The starting design is a 113-residue nanobody (VHH) set against a largely β-stranded surface of its target, a DUF4279 domain-containing protein from Nitratireductor pacificus. Every structure here is computed, and every verdict on binding is a prediction drawn from a modelled interface, not a measurement.

Target sequence: MHSWVAMLDGESTFLNADLVLCSDEDIAGFSGGLVEQGFLLLFNGPWEGGPGAYRSVLELDHPADDAHFVPVIENMLAVLEALSGDRRRLWDGLVARELDLGFEAGGATPDRSWRLPQALVARIAAAGLDLTVTIYTRSSDAP

Starting design: DVQLVESGGGLVQPGGSLRLSCAASESLLSFPVVAWYRQGPGEQRELVAVIFRNGETNYADSVKGRFTISRDNAKNMVYLLMSNLRPEDTAVYYCNRSITAPWGQGTQVTVSS

Predicted starting complex, target first:
Amino acid sequence: MHSWVAMLDGESTFLNADLVLCSDEDIAGFSGGLVEQGFLLLFNGPWEGGPGAYRSVLELDHPADDAHFVPVIENMLAVLEALSGDRRRLWDGLVARELDLGFEAGGATPDRSWRLPQALVARIAAAGLDLTVTIYTRSSDAP
Amino acid sequence: DVQLVESGGGLVQPGGSLRLSCAASESLLSFPVVAWYRQGPGEQRELVAVIFRNGETNYADSVKGRFTISRDNAKNMVYLLMSNLRPEDTAVYYCNRSITAPWGQGTQVTVSS
Repeated sequence: MHSWVAMLDGESTFLNADLVLCSDEDIAGFSGGLVEQGFLLLFNGPWEGGPGAYRSVLELDHPADDAHFVPVIENMLAVLEALSGDRRRLWDGLVARELDLGFEAGGATPDRSWRLPQALVARIAAAGLDLTVTIYTRSSDAP
Repeated sequence: DVQLVESGGGLVQPGGSLRLSCAASESLLSFPVVAWYRQGPGEQRELVAVIFRNGETNYADSVKGRFTISRDNAKNMVYLLMSNLRPEDTAVYYCNRSITAPWGQGTQVTVSS
């Protein structure tokens, strides 16, 4: 019988906070403005399957560890809260706005918790963001 | 600092196939997006295919039905399987985690007509 400990070794960990934006129009110019504010642009282009006809995916670069979980979200929100004029109107008119929090599953123990303080949750909602939590497994046996 | 390294290019006849590889220097799960781009002589770099960490994909119209992108998180590899190759697919192919990250050297694909 194989030991699964080596395949599930380590604690669960926070990976990324990704901003996923969906629009009926190409928003490369808007996303370029976010790049000027320190975002990485991971993808921008037409997207089939909706919502909208276009998708843009961005994140703020950070080490993959728990110390950056709250700070990266706070930094992202600060940029989004500073949007004004036409950029704010574009943001408000997006078909979808999502904050996707990505985690890598660890072994069976220890259990891990990530807390979003109440004030941070309120800011996420005020920015008009859906919140998604995605947990990725480390299993090599997935068919 | 280059995080993804391309390989697998070469000379192939029209109608042939070729598989490109993209090796990550760290866990591929850290990359929500990996995409293949190409740049022909005197042309701008263009998106060819993209794969998300959750398995979603998208393709440029010019390659739909002929190219397949895949990722193997256990091996930290992303692949581009190119089938029914045409002379206009001749280009340097690059894989990258973002439009704004440093580009690697790429891998040359030449389709000889």

Numbering runs sequentially along each chain and follows no antibody scheme. In the binder's CDR2, Phe52 lies among the target's Phe43, Trp47, Arg55 and Val57, while Arg53 and Glu56 form salt bridges with target Asp18 and Arg55, respectively. CDR1 rests Pro32 and Val33 against target Leu42. In CDR3, Arg97 pairs with target Glu59, and the backbone of Ile99 hydrogen-bonds to that of target Leu41. Each candidate is made from the parent sequence, meaning the best design so far, and is judged against it.

Problem: Briefly, what does Phe52→Tyr do to predicted binding?

Solution: It impairs it severely. In the parent, Phe52 touches the target's Phe43, Trp47, Arg55 and Val57, but with tyrosine the binder cannot be placed reliably. Tyrosine adds only a hydroxyl, so the site may lack either the room or a hydrogen-bonding partner for it. Phe52 stays.

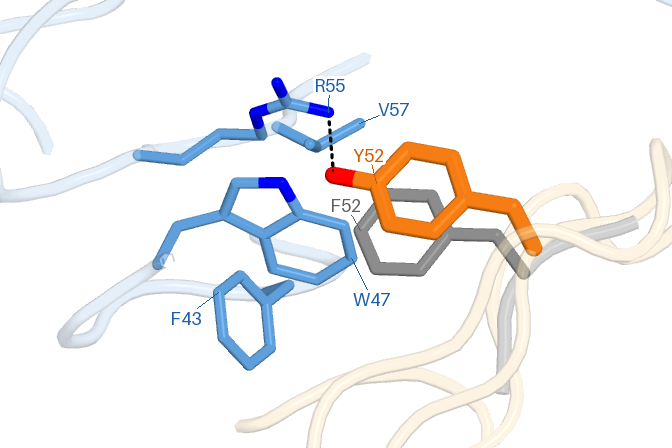
Phe52→Tyr, with the old side chain in gray, the new one in orange, and target Phe43, Trp47, Arg55 and Val57 in blue. Each close-up shows one of several predicted models, with close polar atoms joined by dashes; a bond that most other predictions lack is treated as absent in the text.

Problem: Does Arg53→Pro do anything to binding at all?

Solution: Yes, it is predicted to weaken it greatly. Arg53 forms a salt bridge with target Asp18, hydrogen-bonds to target Asn16 and Tyr136, and leans on that tyrosine. The candidate yields no trustworthy complex. Proline offers neither charge nor hydrogen-bond donors, and it also constrains the backbone, so either could be responsible. The parent sequence is kept.

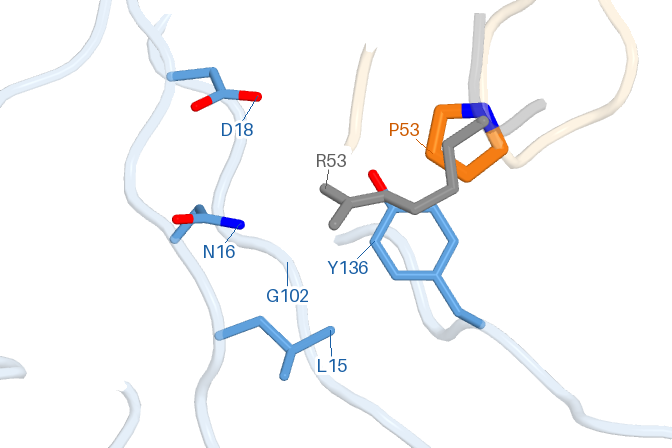
Arg53→Pro beside target Asn16, Asp18 and Tyr136.

Problem: What is the effect of Ile99→Ser on the binder's affinity for the target?

Solution: Predicted affinity decreases. Serine preserves the backbone hydrogen bond to target Leu41 but gives up isoleucine's packing against that residue. Elsewhere, binder Arg97 gains a salt bridge to target Asp61, and binder Phe52 loses contact with target Arg55. Serine is probably too short to reach the surface, and Ile99 is retained.

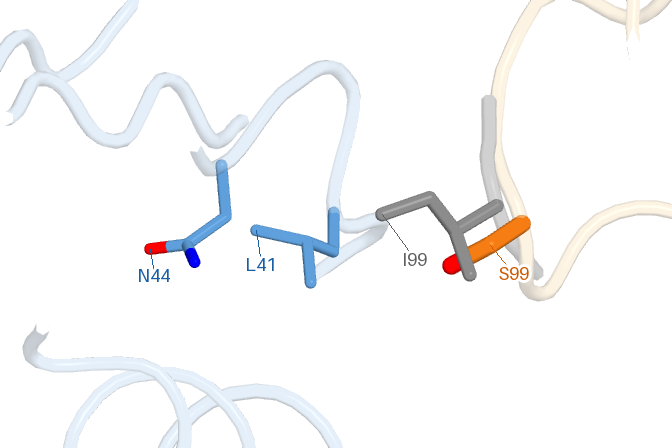
Ile99→Ser with target Leu41 and Asn44.

Problem: Relative to the parent sequence, would Ile99→Leu be expected to raise or lower binding?

Solution: Neither; it would likely leave binding about the same. Leucine keeps both the backbone bond and the packing with target Leu41, and it also touches target Phe43. Hydrophobic side chains of equal size seem interchangeable here, and the added contact brings no clear benefit. The replacement is not adopted.

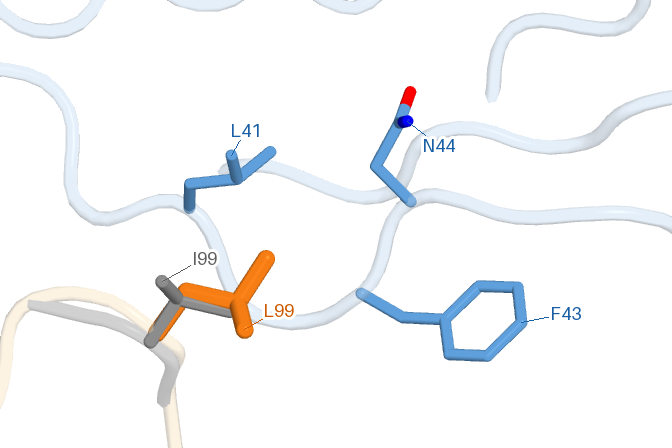
Ile99→Leu with target Leu41, Phe43 and Asn44.

Problem: How does the Val33→Leu candidate bind compared with the parent sequence?

Solution: It is predicted to bind more weakly. Val33 rests on target Leu42, and leucine extends that contact to target Phe43, but binder Phe52 no longer meets target Arg55. One reading is that the larger side chain crowds the neighbouring aromatic cluster. Val33 remains.

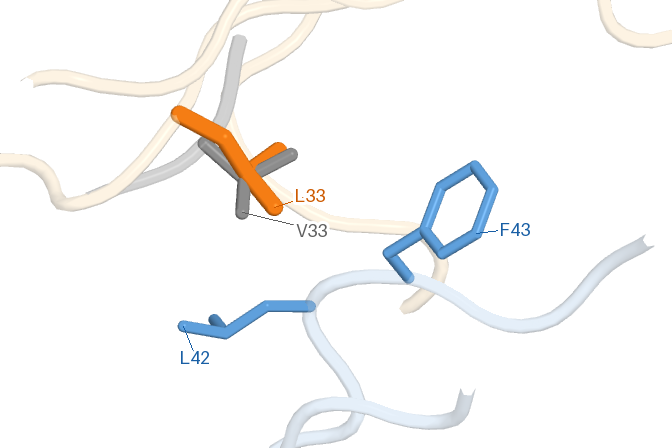
Val33→Leu next to target Leu42 and Phe43.

Problem: In brief, what does Ser30→Ala/Arg53→Gly mean for binding?

Solution: It impairs predicted binding. The backbone hydrogen bond from Ser30 to target Asn16 dwindles to a glancing contact. Gly53 only grazes target Tyr136, with none of arginine's polar bonds, and binder Arg97 loses its salt bridge to target Glu59. Removing the arginine is a plausible cause, though the two replacements are not tested apart. Both are dropped.

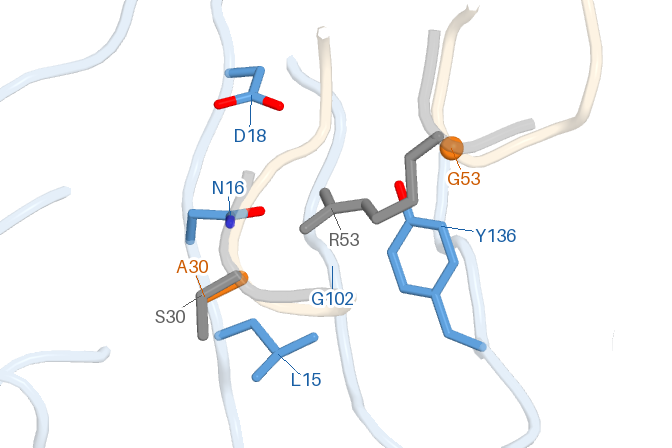
Ser30→Ala/Arg53→Gly with target Leu15, Asn16, Asp18 and Tyr136.

Problem: Does Val50→Phe/Phe52→Ile make any difference to binding?

Solution: Yes, it weakens modelled binding sharply. Val50 and Phe52 both lie against target Phe43 in the parent, whereas the candidate has no dependable bound arrangement. A ring at position 50 apparently cannot stand in for the one at 52, although the harm could come from added bulk, the lost ring or both. The parent stands.

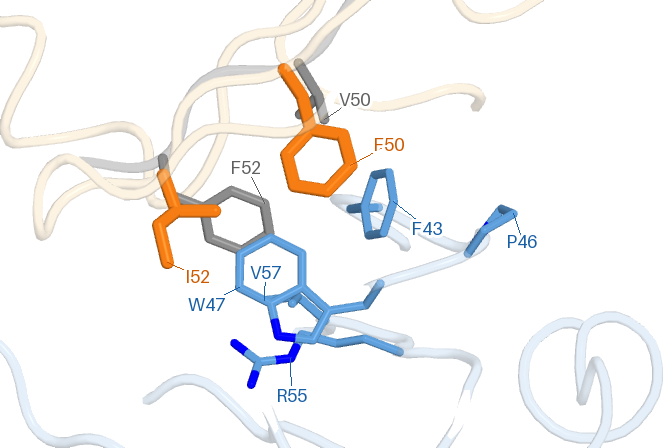
Val50→Phe/Phe52→Ile among target Phe43, Pro46, Trp47, Arg55 and Val57.

Problem: How does Ser27→Lys/Ser98→Gln affect affinity for the target?

Solution: Predicted affinity increases. Ser27 has no lasting contact with the target, but the longer, positive lysine lies against target Glu104 and forms a salt bridge with it. Gln98 keeps serine's contact with target Leu42 and adds target Leu40. Either extension could help, so neither gets sole credit. Both enter the parent sequence.

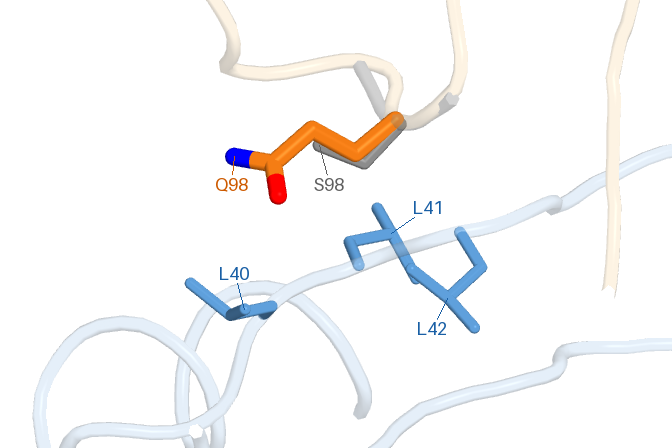
Ser98→Gln with target Leu40, Leu41 and Leu42.

Problem: Would Ser30→Gly be expected to raise or lower binding relative to this parent?

Solution: Neither, most likely. Position 30 hydrogen-bonds to target Asn16 through its backbone, and glycine does the same, which suggests that the serine side chain contributes little. With nothing gained, Ser30 stays.

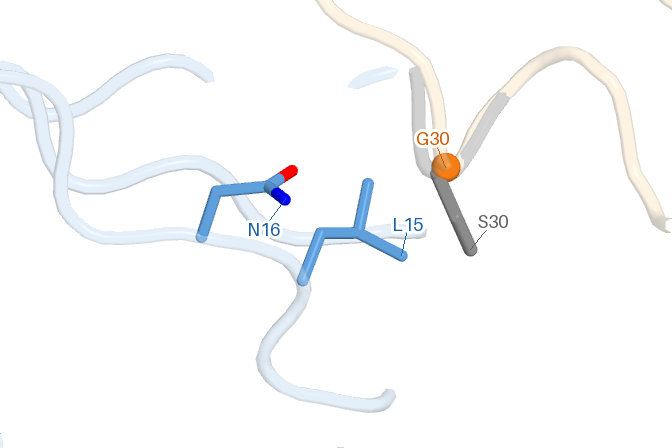
Ser30→Gly near target Leu15 and Asn16.

Problem: Compared with the parent sequence, how does Lys27→Ala/Arg53→Tyr bind?

Solution: It is predicted to bind far more weakly, and no convincing complex emerges. The replacements remove the positive charges that pair with target Glu104 and Asp18. Tyrosine is large and can hydrogen-bond, but it cannot reproduce arginine's salt bridge. The result fits the earlier losses of Arg53, though Ala27 may share the blame. Neither is carried forward.

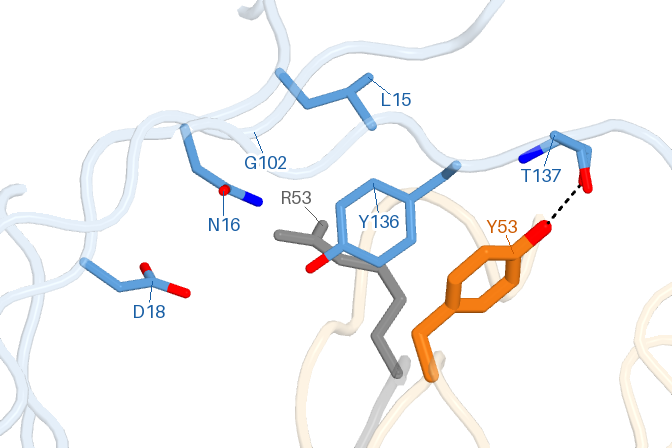
Arg53→Tyr with target Asn16, Asp18, Tyr136 and Thr137.

Problem: In short, what does Phe52→Lys do to binding?

Solution: It badly impairs predicted binding, leaving the binder's placement uncertain. A flexible, charged chain is probably a poor substitute for a flat ring against target Phe43, Trp47 and Val57, and target Arg55 may repel it. Together with the tyrosine result, this points to a site that is selective for both shape and nonpolar character. Phe52 is kept.

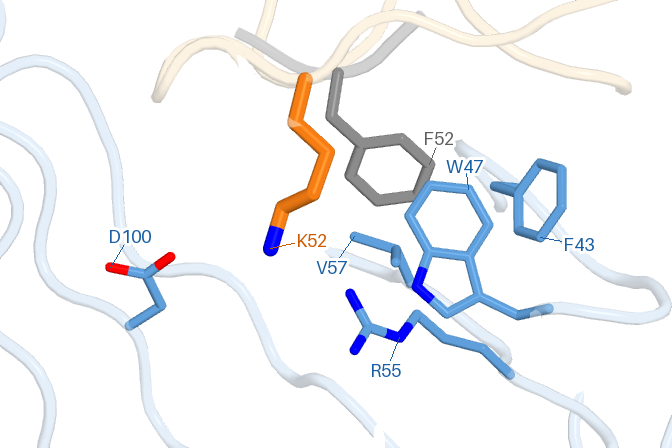
Phe52→Lys with target Phe43, Trp47, Arg55, Val57 and Asp100.

Problem: Does Gly55→Val/Thr57→Ile change binding at all?

Solution: Not really; the prediction is neutral. Binder Gly55 only brushes target Ala142, and valine finds no consistent partner. Binder position 57 skims target Trp47 whether it holds threonine or isoleucine. These positions seem too peripheral for extra hydrophobic bulk to matter, and the parent is unchanged.

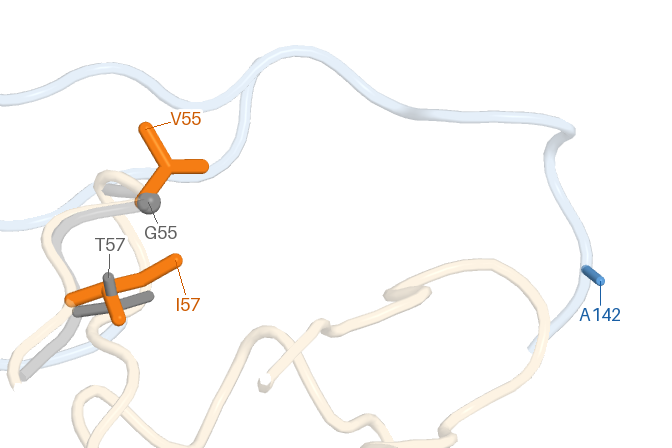
Gly55→Val/Thr57→Ile with target Ala142.

Problem: What effect does Ile99→Gln have on affinity?

Solution: Computed affinity increases. In the current parent, Ile99 lies along the target from Leu41 to Asn44. Glutamine keeps the backbone bond to target Leu41 and the contact with target Phe43, and trades the remaining packing for a hydrogen bond to the backbone of target Asn44. Binder Gln98 also lets go of target Leu40. The new bond seems to outweigh these losses: glutamine is polar like serine, but long enough to reach a partner. Gln99 joins the parent sequence.

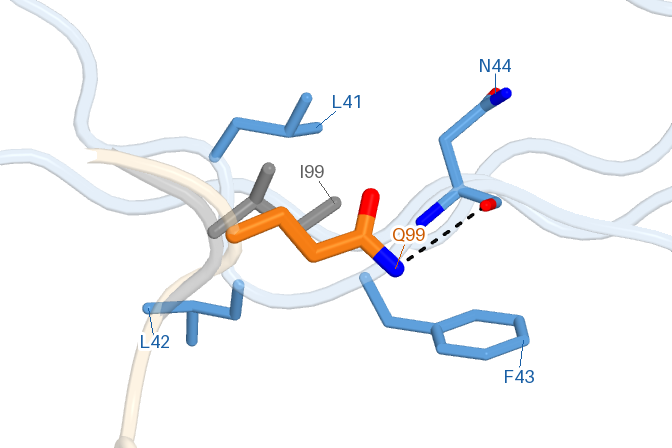
Ile99→Gln along target Leu41, Leu42, Phe43 and Asn44.

Problem: Relative to the parent sequence, is Pro32→Lys expected to raise or lower binding?

Solution: Raise it, most likely. Proline sits against target Asn16, Asp18 and Leu42. Lysine instead runs past target Asp18 and Val57 to form a salt bridge with target Asp100, and binder Arg53 gains contact with target Leu15. This acidic patch appears to welcome another positive charge on a long side chain. Lys32 is carried forward.

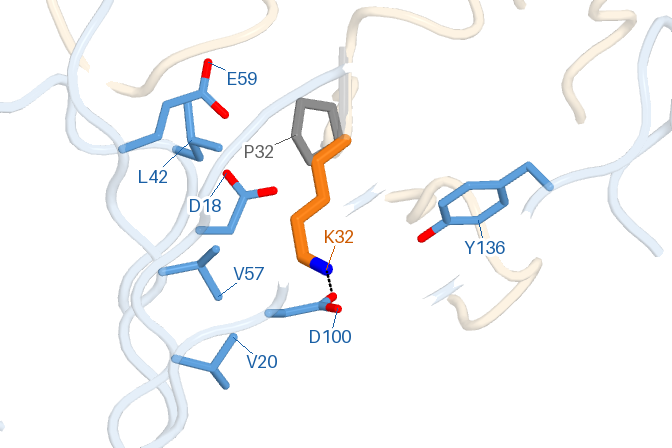
Pro32→Lys with target Asp18, Leu42, Val57 and Asp100.

Problem: How does the Lys32→Pro/Gln99→Glu candidate bind compared with its parent?

Solution: It is predicted to bind much more weakly. Proline resumes its old contacts and forfeits the salt bridge to target Asp100. Glu99 holds no stable contact, not even the backbone bond to target Leu41. Binder Leu29 also leaves target Leu15, and binder Ser30 loses its bond to target Asn16. Undoing Lys32 presumably explains part of the drop. Glutamate may add to it, since its charged side chain cannot donate a hydrogen bond to a backbone carbonyl as glutamine can. The candidate is set aside.

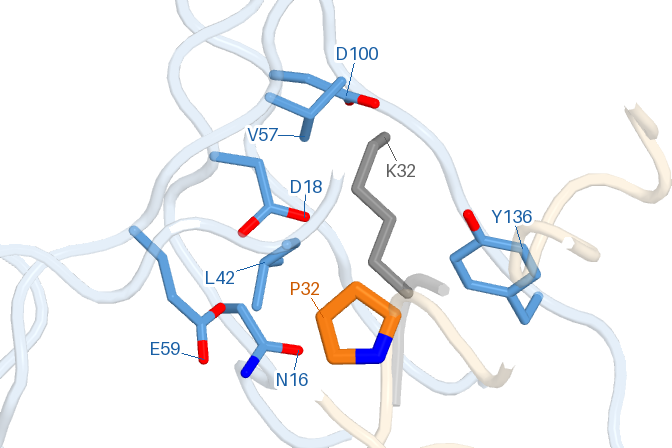
Lys32→Pro with target Asn16, Asp18, Leu42 and Asp100.

The best design overall carries Ser27→Lys/Pro32→Lys/Ser98→Gln/Ile99→Gln. It is predicted to bind far better than the start, and its interface is modelled with confidence.

Final design: DVQLVESGGGLVQPGGSLRLSCAASEKLLSFKVVAWYRQGPGEQRELVAVIFRNGETNYADSVKGRFTISRDNAKNMVYLLMSNLRPEDTAVYYCNRQQTAPWGQGTQVTVSS

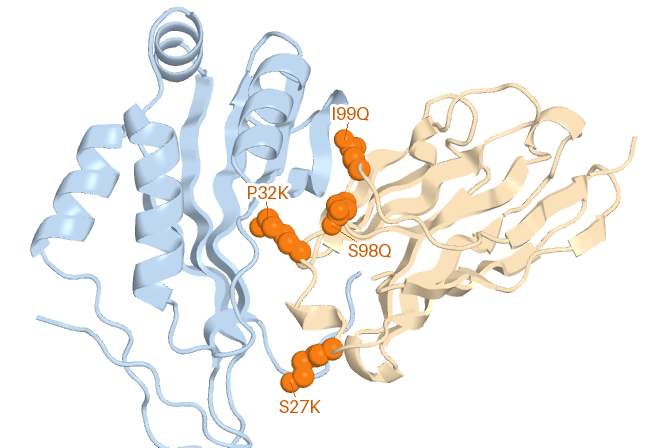
The whole final complex, with the target in pale blue, the binder in pale orange and the side chains that differ from the start as orange spheres.

Against this target, the predictions favor a nonpolar core flanked by well-matched charges. The core is binder Phe52, set among target Phe43, Trp47, Arg55 and Val57 and accompanied by compact valines at binder positions 33 and 50. Long, positive side chains suit the target's acidic residues: binder Arg53 pairs with Asp18, Lys32 with Asp100, Arg97 with Glu59, and Lys27 with Glu104. Lys27 is a less certain asset, since its gain comes together with Gln98 and it sits near the like charge of target Arg138. At binder position 99, the predictions favor glutamine, which preserves the backbone pairing with target Leu41 while reaching the backbone of target Asn44.

The changes to avoid in the binder are replacing Phe52 or Arg53, enlarging Val33 to leucine, shortening position 99 to serine and, probably, putting a negative charge there. Extra hydrophobic bulk at positions 55 and 57 brings no predicted benefit. What the predictions reward is an undisturbed core and side chains long enough to meet a specific polar partner on the target.